Scientist: The target is lysozyme: MAKELILDVSHHQDPNNFNWAKLKDEIDLILIRVQYGSNTIDRQYKKFVELAEKHKIPFGHYAYGVFVSSKDAVVEANNFLKRGDSEATVWILDVESDTIESCKNSPLGEASQAFIDTLSKAGKKTGFYYEHLILENMV

The starting nanobody is: DVQLQESGGGLVQAGGSLRLSCAASGSISDLELMGWWRQAPGKEREFVARISSQGFTELADSVKGRFTISIDSAENTLALQMNRLKPEDTAVYYCFAKDEGKYWGQGTQVTVSS

Predicted starting complex, target first:
């Protein structure tokens, strides 16, 4: 198994501030945020996709989850599928503090799985991005 | 920066009803999550109800079946319908809204007398 170097980006980074030629040599995947919840589209993601494609850097997508239930998570996953670039090699649900809070009164594990299942049913290679804090609150 | 203003609080007898409203300074259609929290004297602020941008709702167990949360897009307001009120519902009720930031209203007092 090869070790993978993954760089995750969102609107918090300016795509024009990267040395893209050097990145091609240094990383295996750039993971580009498409959305925060259902209504907030990341304003930089199309530019990141454009530059990754120009420099032939493999890329994936992630969505920061902000859902209150399994049904909400399915709708949010469908938003993600509609918005993301079809050339993305992997589609990741990012579960962080705002996800835990929004889903505090529903089983977070079931809602997160419903999100992932939605992506899988659409034929996407999926994954789960997770921080240590989230482990303590997942059901 | 979103500004939130609650209204509709007051004094009500146990078993009565109140309807709280929360007006937002910007379009509520741009927000990710809206809800209500409450704080009784000497207690921490506690969750009451939330509604996602897609219209899905969650309520605290203590208010399920009695409270209903909704959005009025035409009025650009969030509402909390409170029925079968109990003295235990006495608190300051805060409107909450979220995008990548968090926003709170000033609060409206609800007092339920025995």
């Amino acid at each position: 198994m090869a070790k993978e170097l993954i760089l995750d980006v969102s609107h918090h980074q300016d795509p024009n501030n990267f040395n893209w030629a050097k990145l091609k040599d240094e990383i295996d995947l750039i993971l580009i945020r498409v959305q925060y919840g259902s209504n907030t589209i990341d304003r930089q993601y199309k530019k990141f996709v454009e530059l990754a494609e120009k420099h032939k850097i493999p890329f994936g997508h992630y969505a920061y989850g902000v859902f209150v239930s399994s049904k909400d998570a399915v709708v949010e996953a469908n938003n993600f599928l509609k918005r993301g670039d079809s050339e993305a090699t992997v589609w990741i649900l990012d579960v962080e503090s705002d996800t835990i809070e929004s889903c505090k009164n529903s089983p977070l594990g079931e809602a997160s799985q419903a999100f992932i299942d939605t992506l899988s049913k659409a034929g996407k290679k999926t994954g789960f991005y997770y921080e240590h804090l989230i482990l303590e609150n997942m059901v | 920066d979103v500004q939130l203003q609650e209204s509709g609080g007051g004094l009500v007898q146990a078993g009565g009803s109140l309807r709280l409203s929360c007006a937002a300074s910007g379009s509520i259609s741009d927000l990710e999550l809206m809800g209500w929290w409450r704080q009784a004297p000497g207690k921490e602020r506690e969750f009451v109800a939330r509604i996602s941008s897609q219209g899905f709702t969650e309520l605290a167990d203590s208010v399920k079946g009695r409270f209903t949360i909704s959005i009025d897009s035409a009025e650009n307001t969030l509402a909390l319908q409170m029925n079968r009120l109990k003295p235990e519902d006495t608190a300051v009720y805060y409107c909450f809204a979220k995008d990548e930031g968090k926003y709170w209203g000033q609060g409206t007092q609800v007092t339920v007398s025995s």

Colleague: All the structures and binding effects here are computed by a model, not measured.

Scientist: Numbering each chain sequentially, what does S53->V in the binder's CDR2 do? The serine only grazes the target's S38 and N39.

Colleague: The mutant ranks about the same, so the starting design remains the incumbent. Valine rests against the target's N39, but small losses elsewhere may offset that.

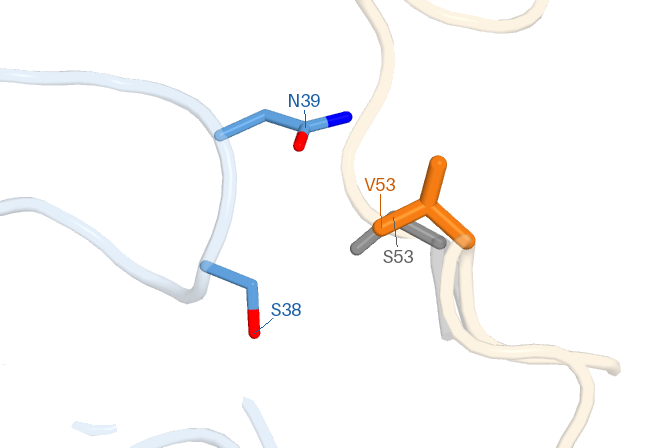
S53->V beside S38 and N39, with the old side chain gray, the new one orange and target residues blue. Each close-up shows one of several predicted models, with close polar atoms joined by dashes; the text goes by what most predictions agree on, which may be fewer bonds.

Scientist: What about L33->T in CDR1? The leucine lies against the target's S102.

Colleague: It is predicted to bind far more weakly, and the model cannot place it with confidence. Threonine is shorter and more polar, so leucine's reach and nonpolar surface probably matter.

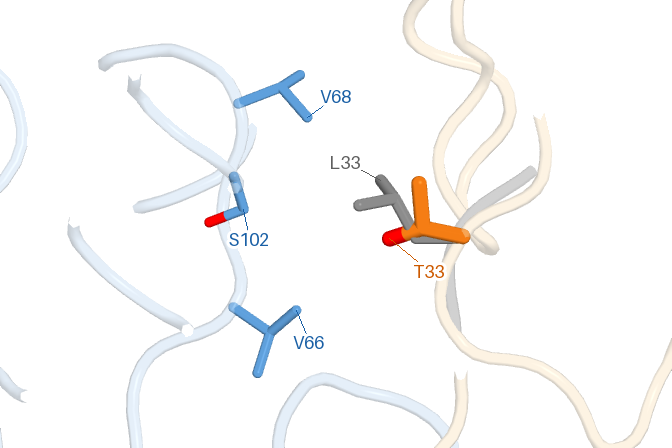
L33->T with the target's V66, V68 and S102.

Scientist: And D30->T + S53->E? Both original residues skim the target's N39, and the serine also skims S38.

Colleague: The pair is expected to hurt. E53 hydrogen-bonds to the target's N39, and T30 just brushes T40. However, the binder's S52 loses its hydrogen bond to the target's D72, and its Q54 leaves S38. Those losses may outweigh the gain, though neither substitution can be singled out.

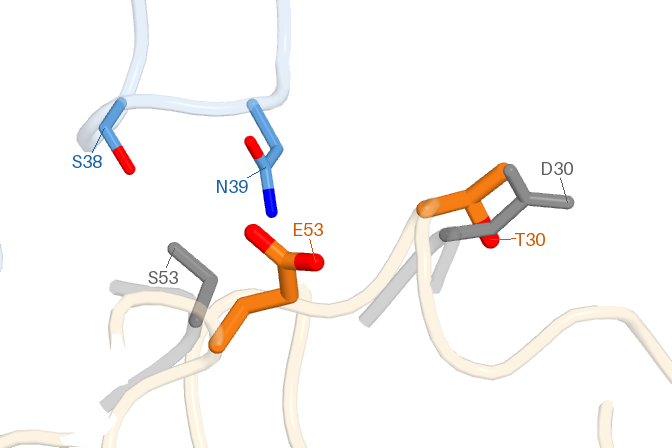
S53->E + D30->T near the target's S38 and N39.

Scientist: Take S29->R + E32->I. S29 makes a backbone hydrogen bond with the target's N39. E32 nestles against the target's Y36 to N39 and V66, bonds to the backbone of S38, N39 and T40, and sits near the like-charged E76.

Colleague: This mutant is far less likely to bind, by the model, and has no reliable placement. Isoleucine's side chain cannot accept hydrogen bonds from that loop, which is a plausible cause, but the arginine could contribute too.

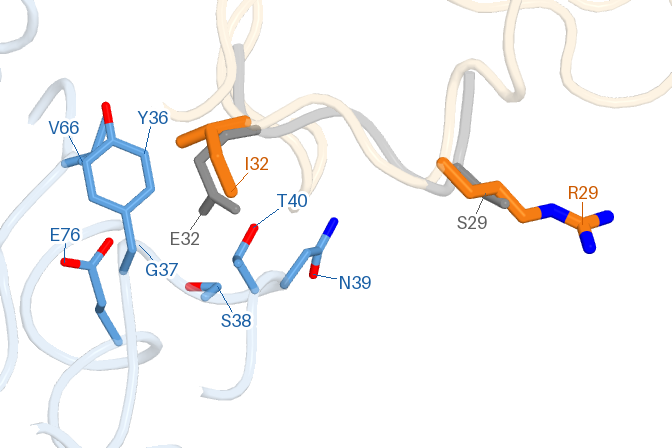
E32->I + S29->R with the target's Y36 to T40, V66 and E76.

Scientist: How does S53->G + E58->D fare? S53 has only glancing contacts, while E58 touches the target's V68 and N105 and hydrogen-bonds to S106.

Colleague: It is predicted to bind more tightly and becomes the incumbent, carrying both substitutions forward. D58 hydrogen-bonds to the target's N105, and G53 hardly reaches N39. The binder's Q54 gains a bond to N39, while its E100 loses one to H11. The shorter acid may fit better, or glycine may relax the loop.

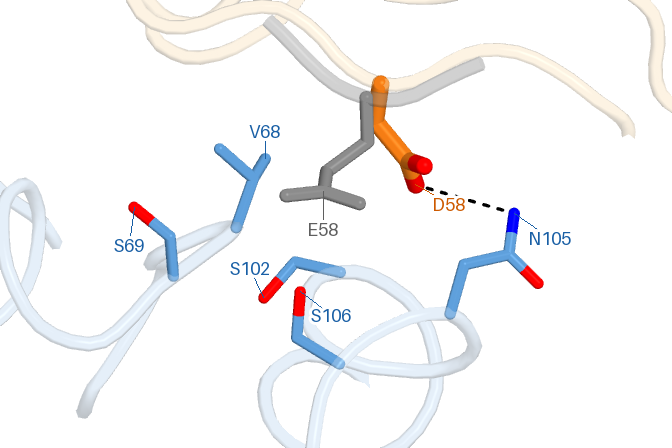
E58->D among the target's V68, S69, S102, N105 and S106.

Scientist: Then D58->T + D99->Y? D58 has that bond to the target's N105, and D99 in CDR3 makes a backbone hydrogen bond with Y36.

Colleague: They are predicted to diminish binding. T58 still touches the target's N105 but bonds to V68's backbone instead, and Y99 only skirts Y36 and T40. The salt bridge to the target's E101 passes from the binder's R50 to K98. This rearrangement may be less favorable, and either substitution could be responsible.

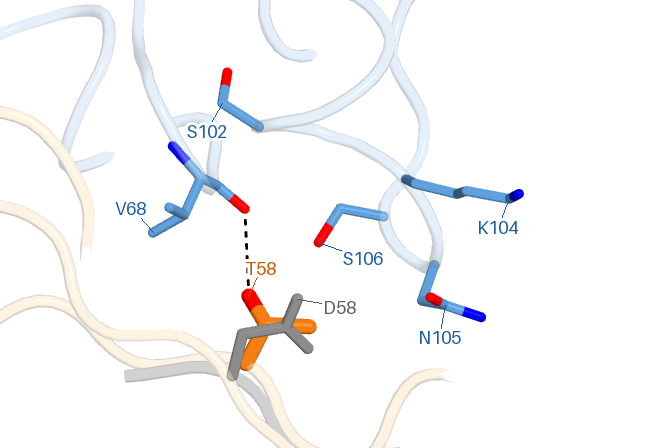
D58->T with the target's V68, S102 and K104 to S106.

Scientist: What happens with L33->F, at the leucine that meets the target's S102?

Colleague: It ranks worse. The ring touches the target's V66 and S102, but the binder loses R50's salt bridge to E101 and S52's bond to D72. The added bulk probably displaces CDR2. Since threonine also ranks worse, this site seems to select for shape as well as nonpolar character.

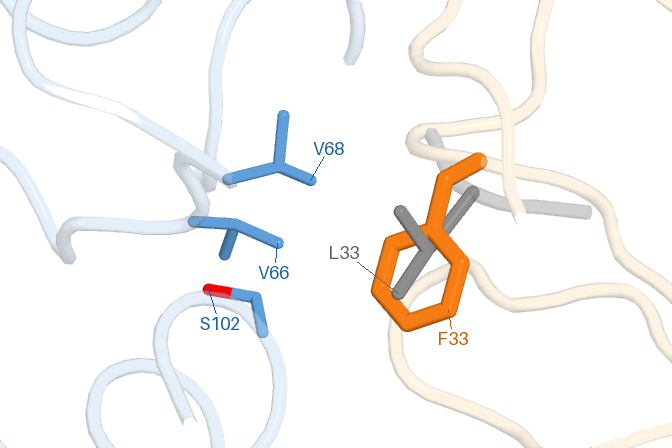
L33->F beside the target's V66, V68 and S102.

Scientist: Consider Q54->N in CDR2. The glutamine leans on the target's S38 and V75 and hydrogen-bonds to N39.

Colleague: The substitution is predicted to boost binding, making this the new incumbent. Asparagine keeps the contact with the target's V75 and now bonds to S38 and D72. The binder's E100 also regains its bond to H11. The same amide on a shorter, less flexible arm seems better placed here.

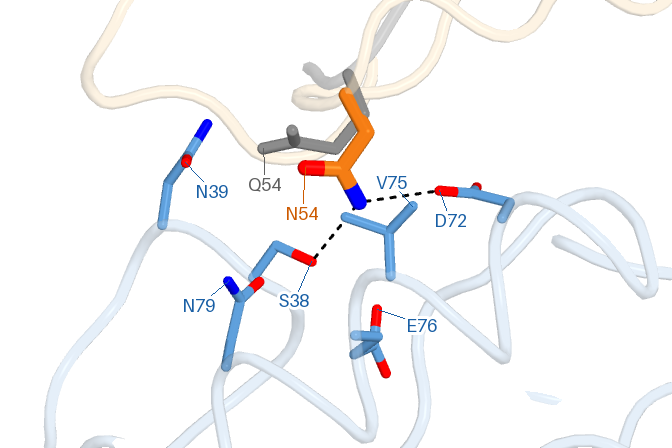
Q54->N with the target's S38, N39, D72, V75, E76 and N79.

Scientist: And S29->I + E100->R? S29 has its backbone bond to the target's N39. E100 bonds to H11, rests on Y36 and forms a salt bridge with R33.

Colleague: That mutant is less likely to bind, by the model. I29 keeps the backbone bond, and R100 still meets the target's H11 and Y36. But the salt bridge gives way to a positive charge near the target's R33 and R43. Repulsion is the likeliest explanation, although it is not isolated.

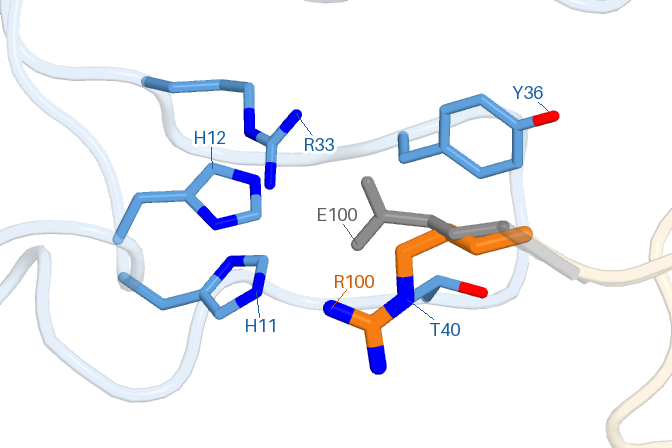
E100->R near the target's H11, H12, R33, Y36 and T40.

Scientist: What of L33->V + D58->R? In the incumbent, L33 contacts the target's V66 and S102, and D58 bonds to N105.

Colleague: Together they are expected to hurt badly, and no trustworthy complex emerges. Valine is short and branched like threonine, so it may fall short in the same way. Arginine could also be awkward near the target's K104.

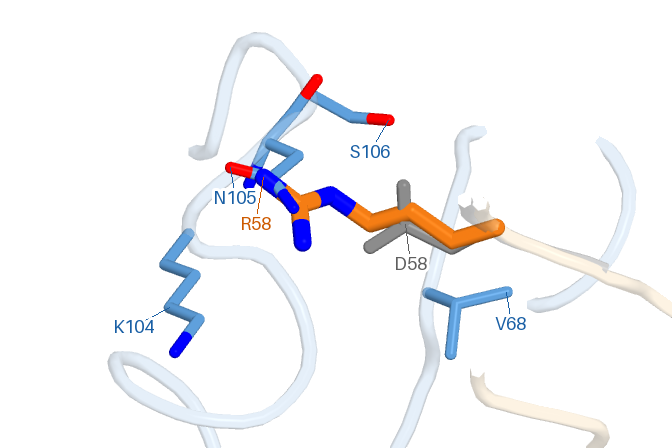
D58->R laid onto the earlier design's pose, with the target's V68 and K104 to S106.

Scientist: How about L31->F? That residue meets the target's N39 through a backbone hydrogen bond.

Colleague: Predicted binding is essentially unchanged, and the incumbent stays. F31 makes the same bond while its ring finds no partner, which probably explains the tolerance.

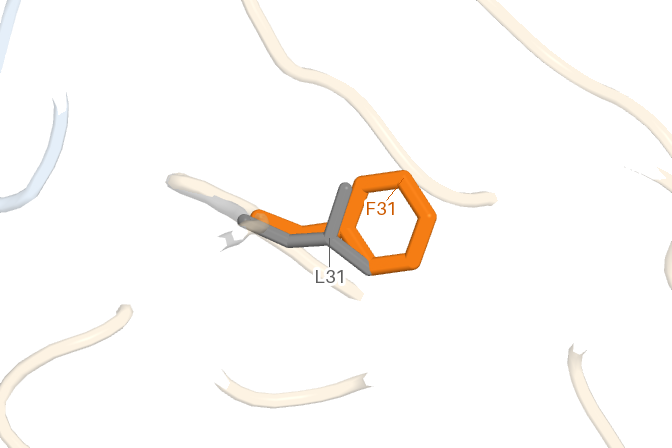
L31->F, with no target residue close enough to be drawn.

Scientist: Suppose we make R50->Y + F56->H. R50 bonds to the backbone of the target's E101 and S102 and presses on S102 and the like-charged K104. F56 covers K71, D72 and V75.

Colleague: It ranks about level, so neither substitution is kept. Y50 hydrogen-bonds to the target's E101 and lies along S102 and K104 without the repulsion, while H56 holds K71 and D72 but loses V75. The binder's framework residues W37 and F47 pick up contacts. Gains and losses may cancel.

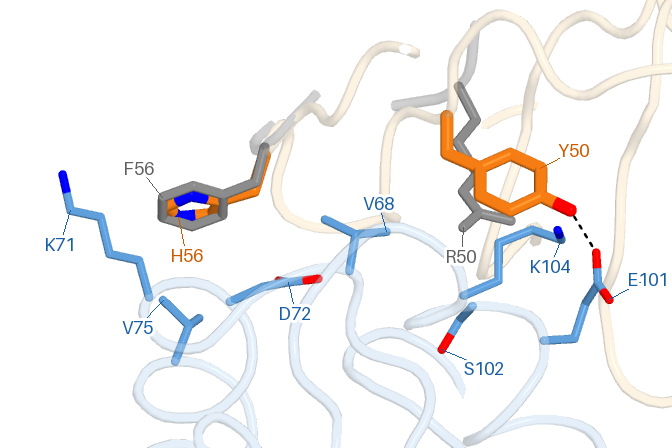
R50->Y + F56->H with the target's V68, K71, D72, V75, E101, S102 and K104.

Scientist: What does E32->D do? The glutamate now touches the target's Y36, G37 and N39, bonds to the S38 to T40 backbone and to T40's side chain, and remains near E76.

Colleague: This mutant is more likely to bind, by the model, and takes over as incumbent. Aspartate preserves those hydrogen bonds and is no longer close to the target's E76. Shortening the acid probably eases repulsion while keeping its grip on the loop.

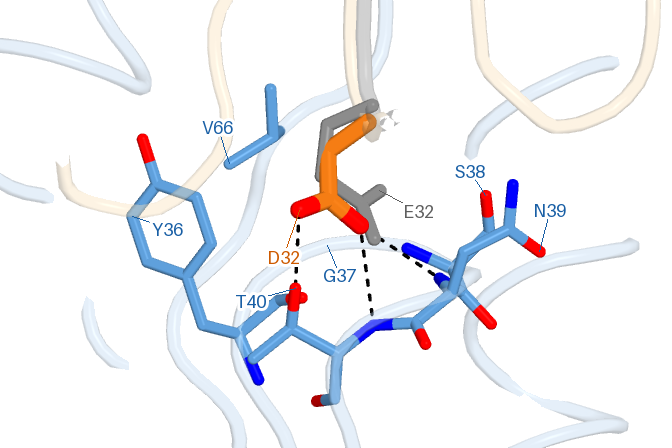
E32->D against the target's Y36 to T40 and V66.

Scientist: And D32->L + S52->A? D32 holds that loop, while S52 touches the target's V68 and hydrogen-bonds to D72.

Colleague: The pair ranks far worse, with no dependable binding arrangement. Both side chains give up hydrogen bonding, so either could be the cause. The result echoes the isoleucine mutant and suggests that position 32 needs a polar group.

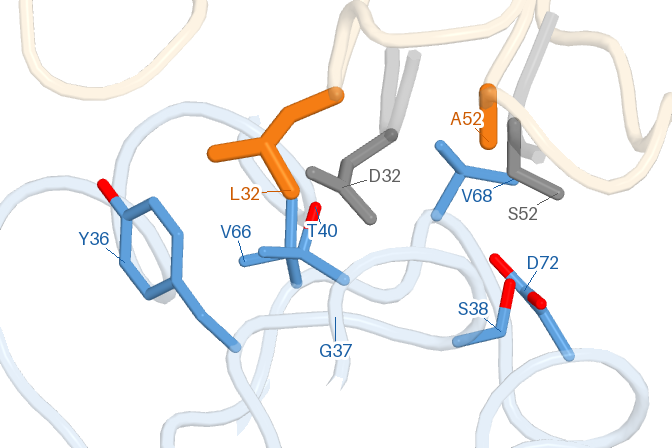
D32->L + S52->A with the target's Y36 to S38, T40, V66, V68 and D72.

Scientist: What about S29->T + D58->A? The serine has its backbone bond to the target's N39, and the aspartate bonds to N105.

Colleague: It is predicted to bind about as well, leaving the incumbent in place. T29 retains the backbone bond. A58 scarcely touches the target's N105, but the binder's R50 bonds to N105 instead, giving up E101's backbone. That may compensate, so the acid at 58 looks dispensable.

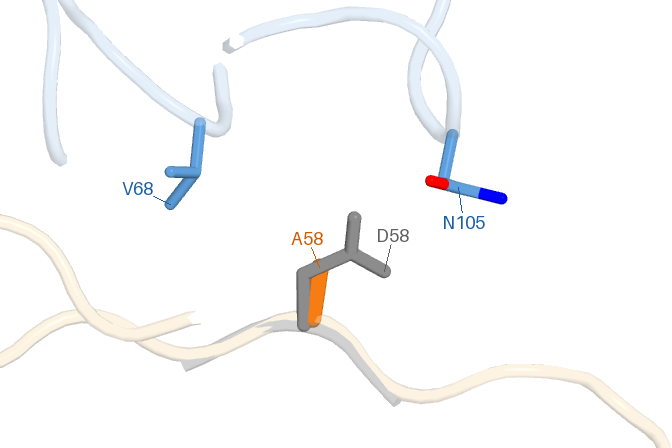
D58->A beside the target's V68 and N105.

Scientist: Which design comes out best overall?

Colleague: The one carrying E32->D + S53->G + Q54->N + E58->D. It ranks far better than the start and has a confidently predicted interface: DVQLQESGGGLVQAGGSLRLSCAASGSISDLDLMGWWRQAPGKEREFVARISGNGFTDLADSVKGRFTISIDSAENTLALQMNRLKPEDTAVYYCFAKDEGKYWGQGTQVTVSS

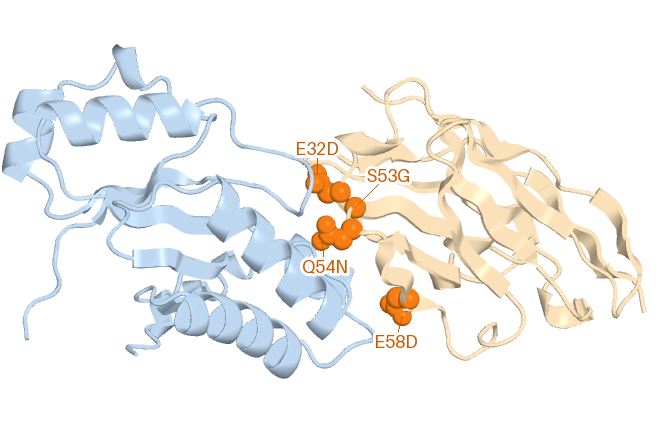
The final complex, with the target pale blue, the binder pale orange and side chains that differ from the start as orange spheres.

Scientist: So what does this target want from a binder?

Colleague: In CDR1, the predictions favor a short acid at 32, bonding to the target's S38 to T40 loop, and leucine at 33 against V66 and S102. Positions 29 and 31 bond through their backbones and look more forgiving.

In CDR2, they favor a short amide at 54, which in the final model bonds to the target's D72 and N79. The binder's S52 also bonds to D72, F56 covers V75, and R50 pairs with E101, though tyrosine at 50 with histidine at 56 does about as well. Glycine at 53 and aspartate at 58 help as a pair.

In CDR3, the favored design sets K98 against the target's D98, D99 beside Y36, and E100 against R33 and H11.

The predictions argue against shrinking or enlarging L33. Less certainly, since these changes come in pairs, they also disfavor nonpolar side chains at 32 and arginine at 58 or 100, near the target's positive charges.